# Fitting an antibody to a plasmid stabilization protein

A surface that mixes exposed hydrocarbon with charged side chains poses a chemical problem. A binder must cover the nonpolar patches closely while leaving each nearby charge either a partner or access to water. The target here, a plasmid stabilization protein from Verrucomicrobiota, offered such a site, with lysine-bearing helices beside a short strand.

Target sequence: MTREVRLSAQVIAFAKRLAPEPRRALKQGLKGLQQERGDIRALEANLSGYYRLRVGRHRIIFSYGADGAIDAVFIEERQLVYELFEAQFIKRLKS

Starting antibody Fv, heavy and light variable domains: VH: EVQLVESGGGLVQPGRSLRLSCAASGFTFDIYGMHWARQVPGKGLEWVSGIDVLDDSTEYADSVKGRFAMSRDNAKNSLYLEMNSLRTEDTALYYCAKNPGPNLSLAYSYMDVWGQGTTVTVSS VL: DIQMTQSPSSLSASVGDRVTITCRASQSISKRLSWYQQKPGKAPKLLINSASTLQSGVPPWFSGSGSGTDFTLTISSLQPEDFATYYCQQSNSDRYTFGQGTKVEIK

Co-folded model of the target and the binder:
Amino acid sequence: MTREVRLSAQVIAFAKRLAPEPRRALKQGLKGLQQERGDIRALEANLSGYYRLRVGRHRIIFSYGADGAIDAVFIEERQLVYELFEAQFIKRLKS
Amino acid sequence: EVQLVESGGGLVQPGRSLRLSCAASGFTFDIYGMHWARQVPGKGLEWVSGIDVLDDSTEYADSVKGRFAMSRDNAKNSLYLEMNSLRTEDTALYYCAKNPGPNLSLAYSYMDVWGQGTTVTVSS
Amino acid sequence: DIQMTQSPSSLSASVGDRVTITCRASQSISKRLSWYQQKPGKAPKLLINSASTLQSGVPPWFSGSGSGTDFTLTISSLQPEDFATYYCQQSNSDRYTFGQGTKVEIK
Repeated sequence: MTREVRLSAQVIAFAKRLAPEPRRALKQGLKGLQQERGDIRALEANLSGYYRLRVGRHRIIFSYGADGAIDAVFIEERQLVYELFEAQFIKRLKS
Repeated sequence: EVQLVESGGGLVQPGRSLRLSCAASGFTFDIYGMHWARQVPGKGLEWVSGIDVLDDSTEYADSVKGRFAMSRDNAKNSLYLEMNSLRTEDTALYYCAKNPGPNLSLAYSYMDVWGQGTTVTVSS
Repeated sequence: DIQMTQSPSSLSASVGDRVTITCRASQSISKRLSWYQQKPGKAPKLLINSASTLQSGVPPWFSGSGSGTDFTLTISSLQPEDFATYYCQQSNSDRYTFGQGTKVEIK
């Protein structure tokens, strides 16, 4: 089964700031996600309903759309990804 | 309003080169995949090439591969098609078109907005 | 490349007729098929994506169906503004291909 992978503006902008080698690795990791391949983990607690794809030192947060496509919504370095995404996510819930 | 306006068409001899441009407005250009397509007068549509958003990777129809080069300039909201070694069978109305949303690749998508086209005539 | 074959290449119909256009792919493309309408002197207009999803503003008498290799565009009650040429297009790969087109003419 092959799924469309849609990219948020944040993911595209982050990728464009990467050097060519890590950007290529990210693209290959995201291509693997079309077949749900890669180092994938379901997230819990405040981030329940989201998943994480690991590509080197980067983590890509994604979810499934109602149409069965994959929405890659956020990317950061391992050390920052959960803190920053959770902070953004909590802000949306309080608004 | 989303608008795509092609330019740069004209009459050229076989073996020569021509550059087409597409000016985009009304949307955030640099996060959408883009395409060139063409149509011989009175005939069907043919996809020519596409460019993605992540690293500007390009794909080409077999009929133009090795002769045409597609590129984009995000600062100018512009799409380009460099057409080299032109042949009489390249005579067509050339359209640019956009994908509906940012996708990882061109696959699994479609062309939701088209320009009105620019005519290229390759004749002796 | 994936070849797309449309049938018929042309047809004549009257206002109010049910019109059926078919499109066959040379290999399975799942539901990765779009339909376009083109009127003389105009650019193509997207009608349907993903085999059956109508674009916003497309009249409800258009519908699409199919999956795999066989796809159908149906105009349930042809209107005067629907006389045009219709194209299918696959997007199962990065290299799009179109059908040859079906011209719908006034009888």

Numbering runs sequentially along each chain, without an antibody numbering scheme. All structures and binding outcomes below are a model's predictions, not experimental observations.

At the start, heavy CDR-H2 gathered around target Lys27, while CDR-H3 paired with the strand at target Val5 and Leu7. Light Arg32 reached the backbone of target Thr2. Each round made a pair of changes to the incumbent, the best design so far, and was judged against it.

## 1. Heavy D52S and N103R

Heavy D52S with N103R was computed to be unfavorable. Heavy Asp52 in CDR-H2 had formed a salt bridge with target Lys27, whereas serine held no steady contact. In CDR-H3, arginine replaced the hydrogen bond from Asn103 to target Glu4 with a salt bridge. The new ion pair may not have repaid the loss of the old one.

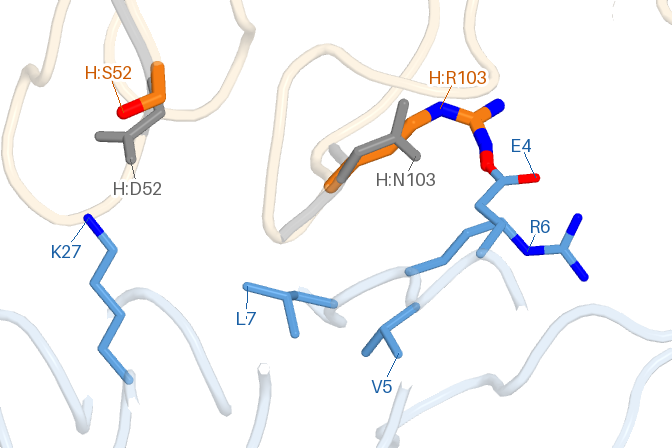
Heavy N103R and D52S near target Glu4 and Lys27, with old side chains in gray, new ones in orange and target residues in blue. The close-ups each come from a single predicted structure, whose polar contacts are dashed; the text goes by what most predictions agree on, which may be fewer bonds.

## 2. Heavy D55V and Y108F

Combining heavy D55V and Y108F was computed to be unfavorable. Valine in CDR-H2 lay against target Arg23, Arg24 and Lys27 but could not keep the aspartate's salt bridge, and heavy Ser57 lost its hydrogen bond to that lysine. Phe108 in CDR-H3 still covered target Thr2, Arg3 and Glu4, but no longer Gln34. Nonpolar contact seemed a poor substitute for charge pairing.

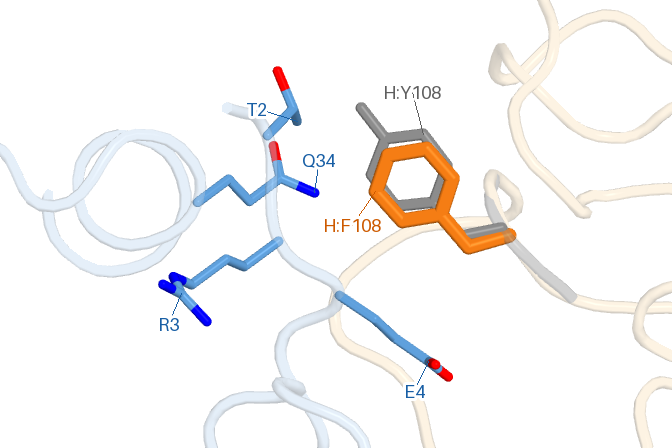
Heavy Y108F beside target Thr2, Arg3, Glu4 and Gln34.

## 3. Heavy D30N and L104D

Heavy D30N and L104D together were computed to be strongly unfavorable. No reliable pose emerged. Heavy Asp30 in CDR-H1 had made a backbone hydrogen bond with target Lys16, and Leu104 in CDR-H3 had nestled among target Val5, Leu30, Lys31 and Gln34. Burying a carboxylate in that largely nonpolar space would probably be costly.

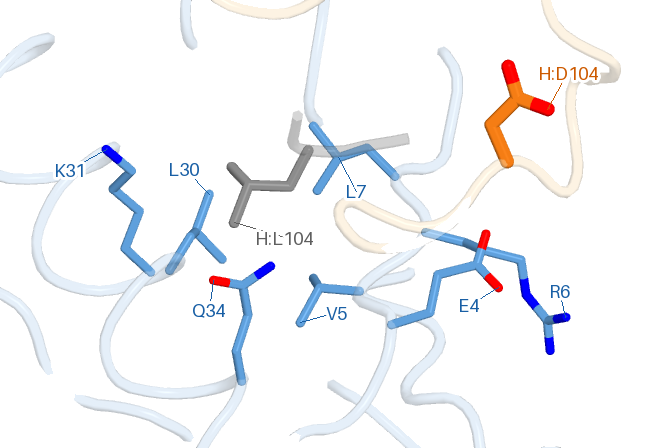
Heavy L104D laid onto the earlier pose, near target Val5, Leu7, Leu30 and Lys31.

## 4. Heavy L54Y and P102Q

The pairing of heavy L54Y with P102Q was computed to be favorable. Leu54 in CDR-H2 had touched target Leu7, Ile12 and Lys27. Tyrosine instead rested against Ala15, Arg23, Leu26 and Lys27, and hydrogen-bonded to the backbone of Arg23 and Lys27. A ring tipped with a hydroxyl can supply both packing and polar bonding.

Heavy Gln102 kept proline's backbone pairing with target Leu7, added a hydrogen bond to that backbone and shifted its packing to Ile12. Heavy Leu104 lost contact with target Gln34. Either change could have produced the gain, and both entered the incumbent.

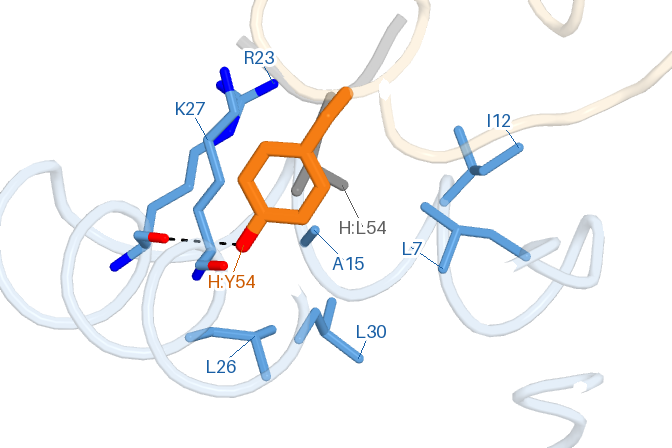
Heavy L54Y among target Ala15, Arg23, Leu26 and Lys27.

## 5. Heavy L104D and Y108W

Heavy L104D, now with Y108W, was computed to be highly unfavorable. The model could not place the antibody with confidence. Heavy Leu104 had filled the space among target Val5, Leu7, Leu30 and Lys31, while Tyr108 had covered Thr2 through Glu4. Aspartate was the likelier culprit, being shared with round 3, though the bulkier tryptophan may have contributed.

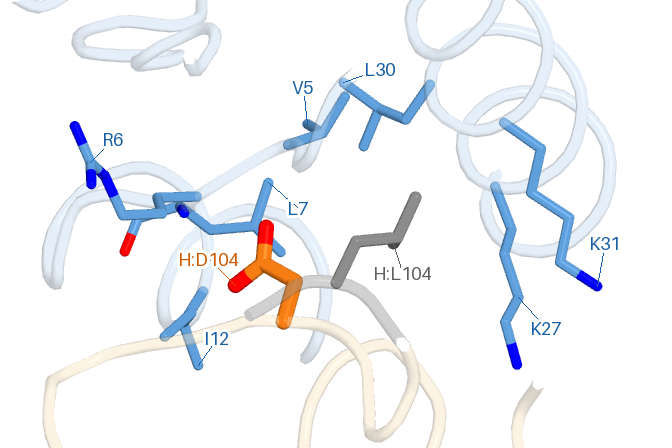
Heavy L104D superimposed on the earlier pose, with target Val5, Leu7, Leu30 and Lys31.

## 6. Heavy I31L and light T53N

Heavy I31L with light T53N was computed to be favorable. In CDR-H1, leucine kept isoleucine's contact with target Ile12 and also reached Ala9, perhaps because its branch lies farther from the backbone. Light position 53 in CDR-L2 had no persistent target contact before or after. The extra packing was a plausible but unisolated explanation, and both changes were carried forward.

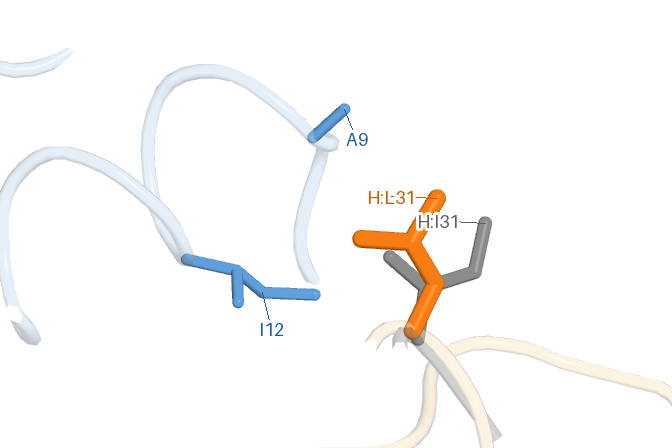
Heavy I31L next to target Ala9 and Ile12.

## 7. Heavy L104M and light R32M

Introducing heavy L104M and light R32M was computed to be unfavorable. Heavy Met104 reproduced leucine's contacts, while light Met32 in CDR-L1 merely leaned on target Thr2, where arginine had bonded to the backbone. Heavy Tyr108 gained contacts with target Gln34 and Gln35. The lost hydrogen bond or methionine's greater flexibility may have outweighed these.

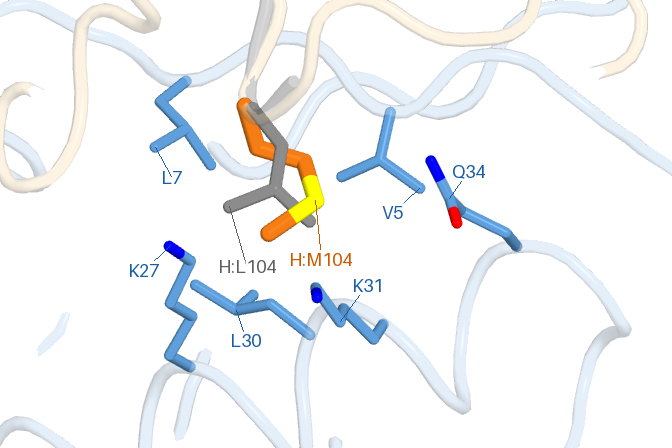
Heavy L104M among target Val5, Leu7, Leu30 and Lys31.

## 8. Heavy S105T and light Y96P

Heavy S105T plus light Y96P was computed to be favorable. Ser105 in CDR-H3 had grazed target Gln34, and threonine brushed Lys31 as well. Neither residue at light position 96 in CDR-L3 engaged the target steadily. Heavy Asn103 stopped packing against target Glu4, and heavy Tyr108 against Thr2. These contacts did not explain the gain, but both changes joined the incumbent.

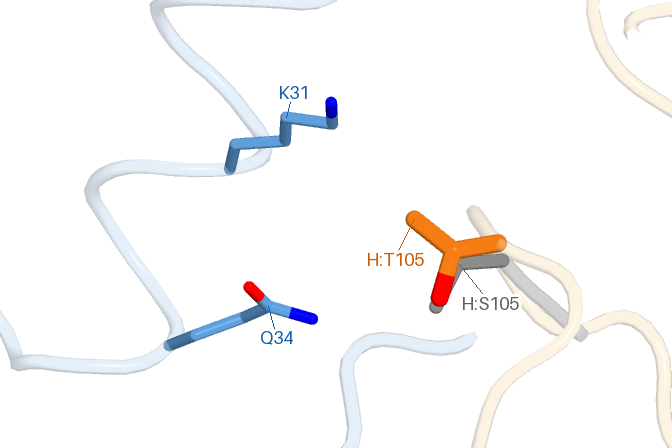
Heavy S105T near target Lys31 and Gln34.

## 9. Heavy D55E and L104Y

Together, heavy D55E and L104Y were computed to be sharply unfavorable. The complex had no dependable pose. Glutamate preserved the charge that had paired heavy Asp55 with target Lys27, but lengthened its reach. Tyrosine may have been too large for leucine's niche between target Val5 and Leu30.

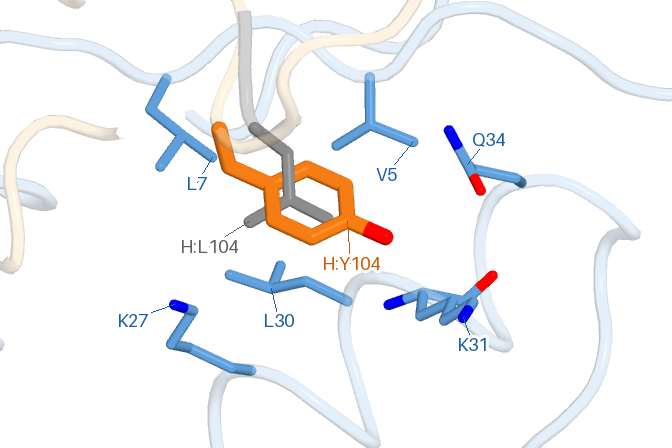
Heavy L104Y with target Val5, Leu7, Leu30 and Lys31.

## 10. Heavy D30E and D52K

Heavy D30E with D52K was computed to be very unfavorable. Again the binding geometry was uncertain. Heavy Asp30 had by now only skimmed target Ile12 and Lys16, whereas Asp52 had held a salt bridge to Lys27. Replacing that attraction with repulsion between lysines was the more probable cause.

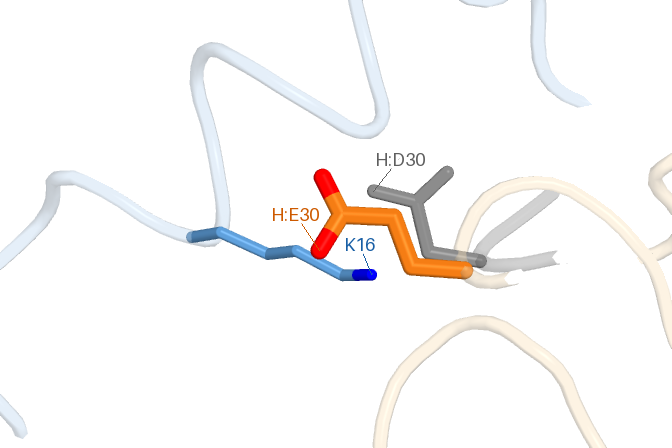
Heavy D30E near target Lys16.

## 11. Heavy D52F and Y108R

The combination of heavy D52F and Y108R was computed to be strongly unfavorable. It yielded no trustworthy pose. Phenylalanine removed a charged partner of target Lys27, as every replacement at heavy position 52 had done. Arginine might have paired with target Glu4, where the tyrosine ring had rested, but nothing suggested such a rescue.

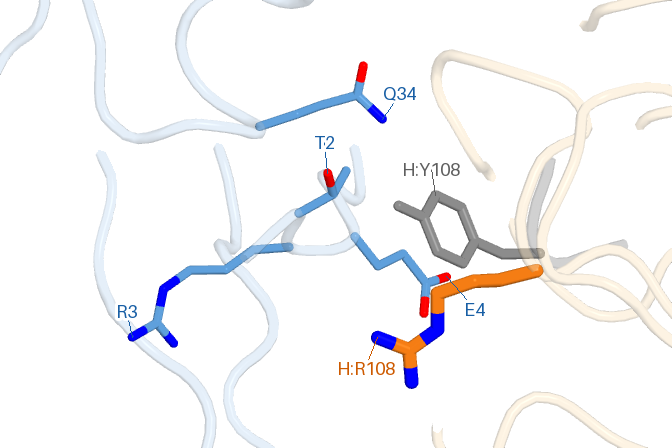
Heavy Y108R beside target Thr2, Arg3, Glu4 and Gln34.

## 12. Heavy S57V and L104N

Heavy S57V and L104N were jointly computed to be highly unfavorable. Valine in CDR-H2 gave up serine's hydrogen bond to target Lys27. Heavy Asn104 still touched target Leu7 and Leu30, but lost Lys31 and both packing and backbone pairing with Val5.

Heavy Tyr54 also lost its hydrogen bonds and its contact with target Leu26, although heavy Asp56 gained a salt bridge to Lys27. A polar amide in the nonpolar niche may have helped unsettle the wider interface.

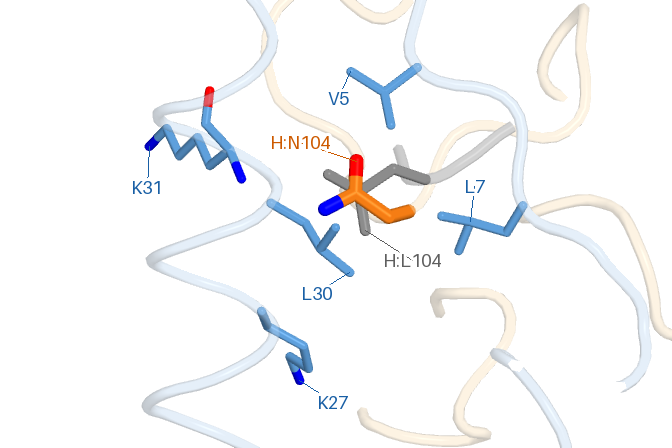
Heavy L104N among target Val5, Leu7, Leu30 and Lys31.

## 13. Heavy Y54D and Y108R

Making heavy Y54D alongside Y108R was computed to be severely unfavorable. No pose could be assigned confidently. Despite the positive charges nearby, aspartate was presumably too short and polar to replace the ring against target Ala15 and Leu26. The ring covering target Glu4 was removed too, so the cause remained ambiguous.

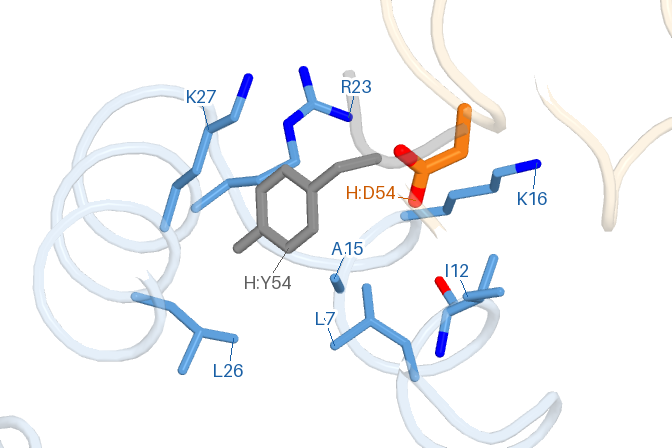
Heavy Y54D laid onto the earlier pose, near target Ala15, Arg23, Leu26 and Lys27.

## 14. Heavy D30T and Y108P

Heavy D30T with Y108P was computed to be unfavorable. Threonine, like aspartate, only grazed target Ile12 and Lys16, and proline still touched Glu4. However, heavy Gln102 left target Ile12, and heavy Asn103 traded its hydrogen bond to Glu4 for simple packing. Proline's constrained backbone may have reshaped CDR-H3.

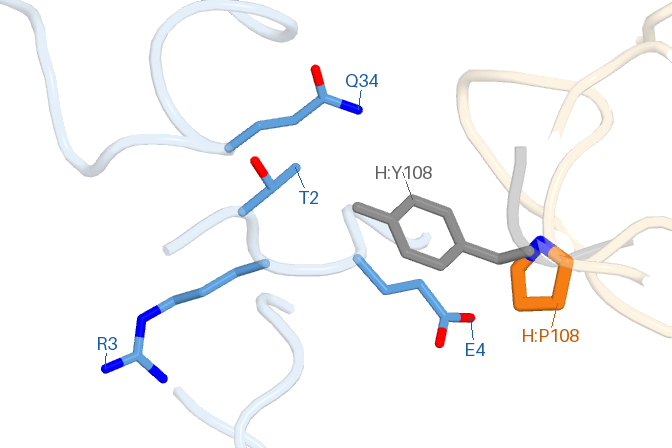
Heavy Y108P near target Thr2, Arg3, Glu4 and Gln34.

## 15. Heavy Q102P and N103L

Reverting with heavy Q102P while adding N103L was computed to be strongly unfavorable. Proline kept the backbone pairing with target Leu7, but lacked glutamine's additional hydrogen bond and its contact with Ile12. Leucine could not hydrogen-bond to target Glu4 and only brushed the strand. This stretch of CDR-H3 appeared to benefit from its amides.

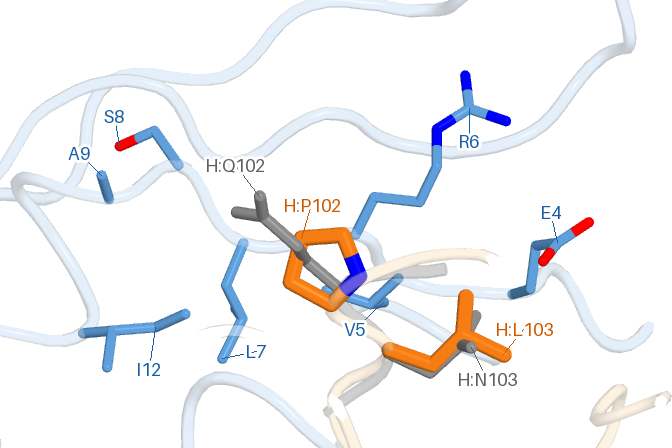
Heavy Q102P and N103L along target Glu4 through Ala9, with Ile12.

## 16. Heavy L104I and T105A

The changes heavy L104I and T105A were computed to be unfavorable. Isoleucine retained leucine's contacts and added target Lys27, while alanine lost threonine's faint touch on Lys31. The contacts offered little explanation, though branching closer to the backbone may have fitted the niche less well.

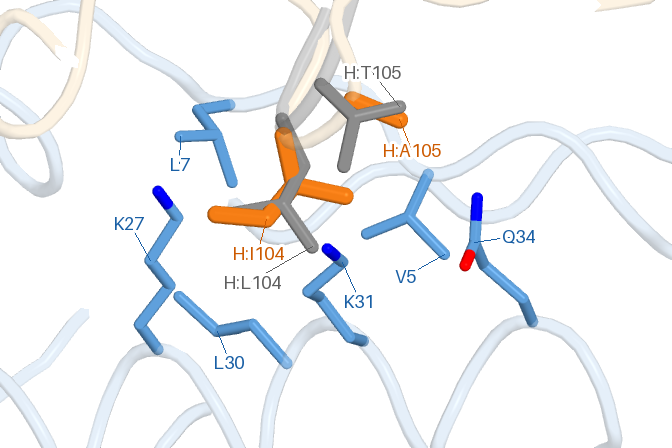
Heavy L104I and T105A near target Val5, Leu30, Lys31 and Gln34.

## 17. Heavy N103R and Y108M

Heavy N103R paired with Y108M was computed to be very unfavorable. Unlike in round 1, arginine made no salt bridge with target Glu4 and only skimmed Arg6. Methionine found no lasting contact. Both heavy residues had previously engaged Glu4, so that end of the interface had apparently come loose.

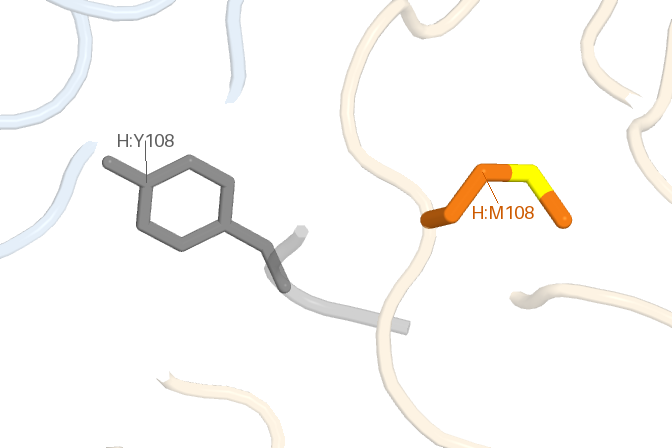
Heavy Y108M, with the old binder laid onto the new pose and no target residue close enough to be drawn.

## What the predictions favor

The best design was the incumbent from round 8, carrying heavy I31L, L54Y, P102Q and S105T with light T53N and Y96P. It was computed to be far more favorable than the start, with a confidently modelled interface.

Final sequence: VH: EVQLVESGGGLVQPGRSLRLSCAASGFTFDLYGMHWARQVPGKGLEWVSGIDVYDDSTEYADSVKGRFAMSRDNAKNSLYLEMNSLRTEDTALYYCAKNPGQNLTLAYSYMDVWGQGTTVTVSS VL: DIQMTQSPSSLSASVGDRVTITCRASQSISKRLSWYQQKPGKAPKLLINSASNLQSGVPPWFSGSGSGTDFTLTISSLQPEDFATYYCQQSNSDRPTFGQGTKVEIK

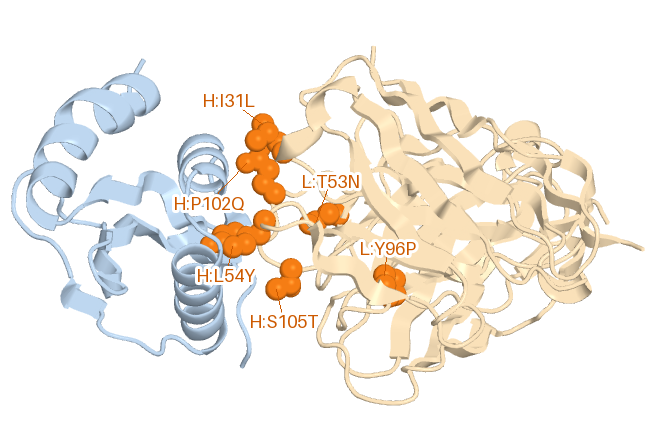
The final complex, with the target in pale blue, the binder in pale orange and side chains differing from the start as orange spheres.

Because changes came in pairs, preferences at single positions remained inferences. The predictions favored surrounding target Lys27 with heavy Asp52, Asp55 and Ser57, with heavy Tyr54 supplying both a ring and hydrogen bonds to the helix backbone. Aliphatic heavy Leu31 and Val53 covered target Ile12.

Along the strand, they favored amides at heavy positions 102 and 103, facing target Leu7 and Glu4, and leucine at 104, pairing with the Val5 backbone and filling the niche beside Leu30. Heavy Tyr108 against target Glu4 and light Arg32 at the Thr2 backbone completed the interface.

The predictions argued against stripping Lys27 of its partners, replacing either heavy tyrosine, or putting a charged, polar or aromatic side chain at heavy position 104, where even close relatives of leucine appeared only in less favorable designs.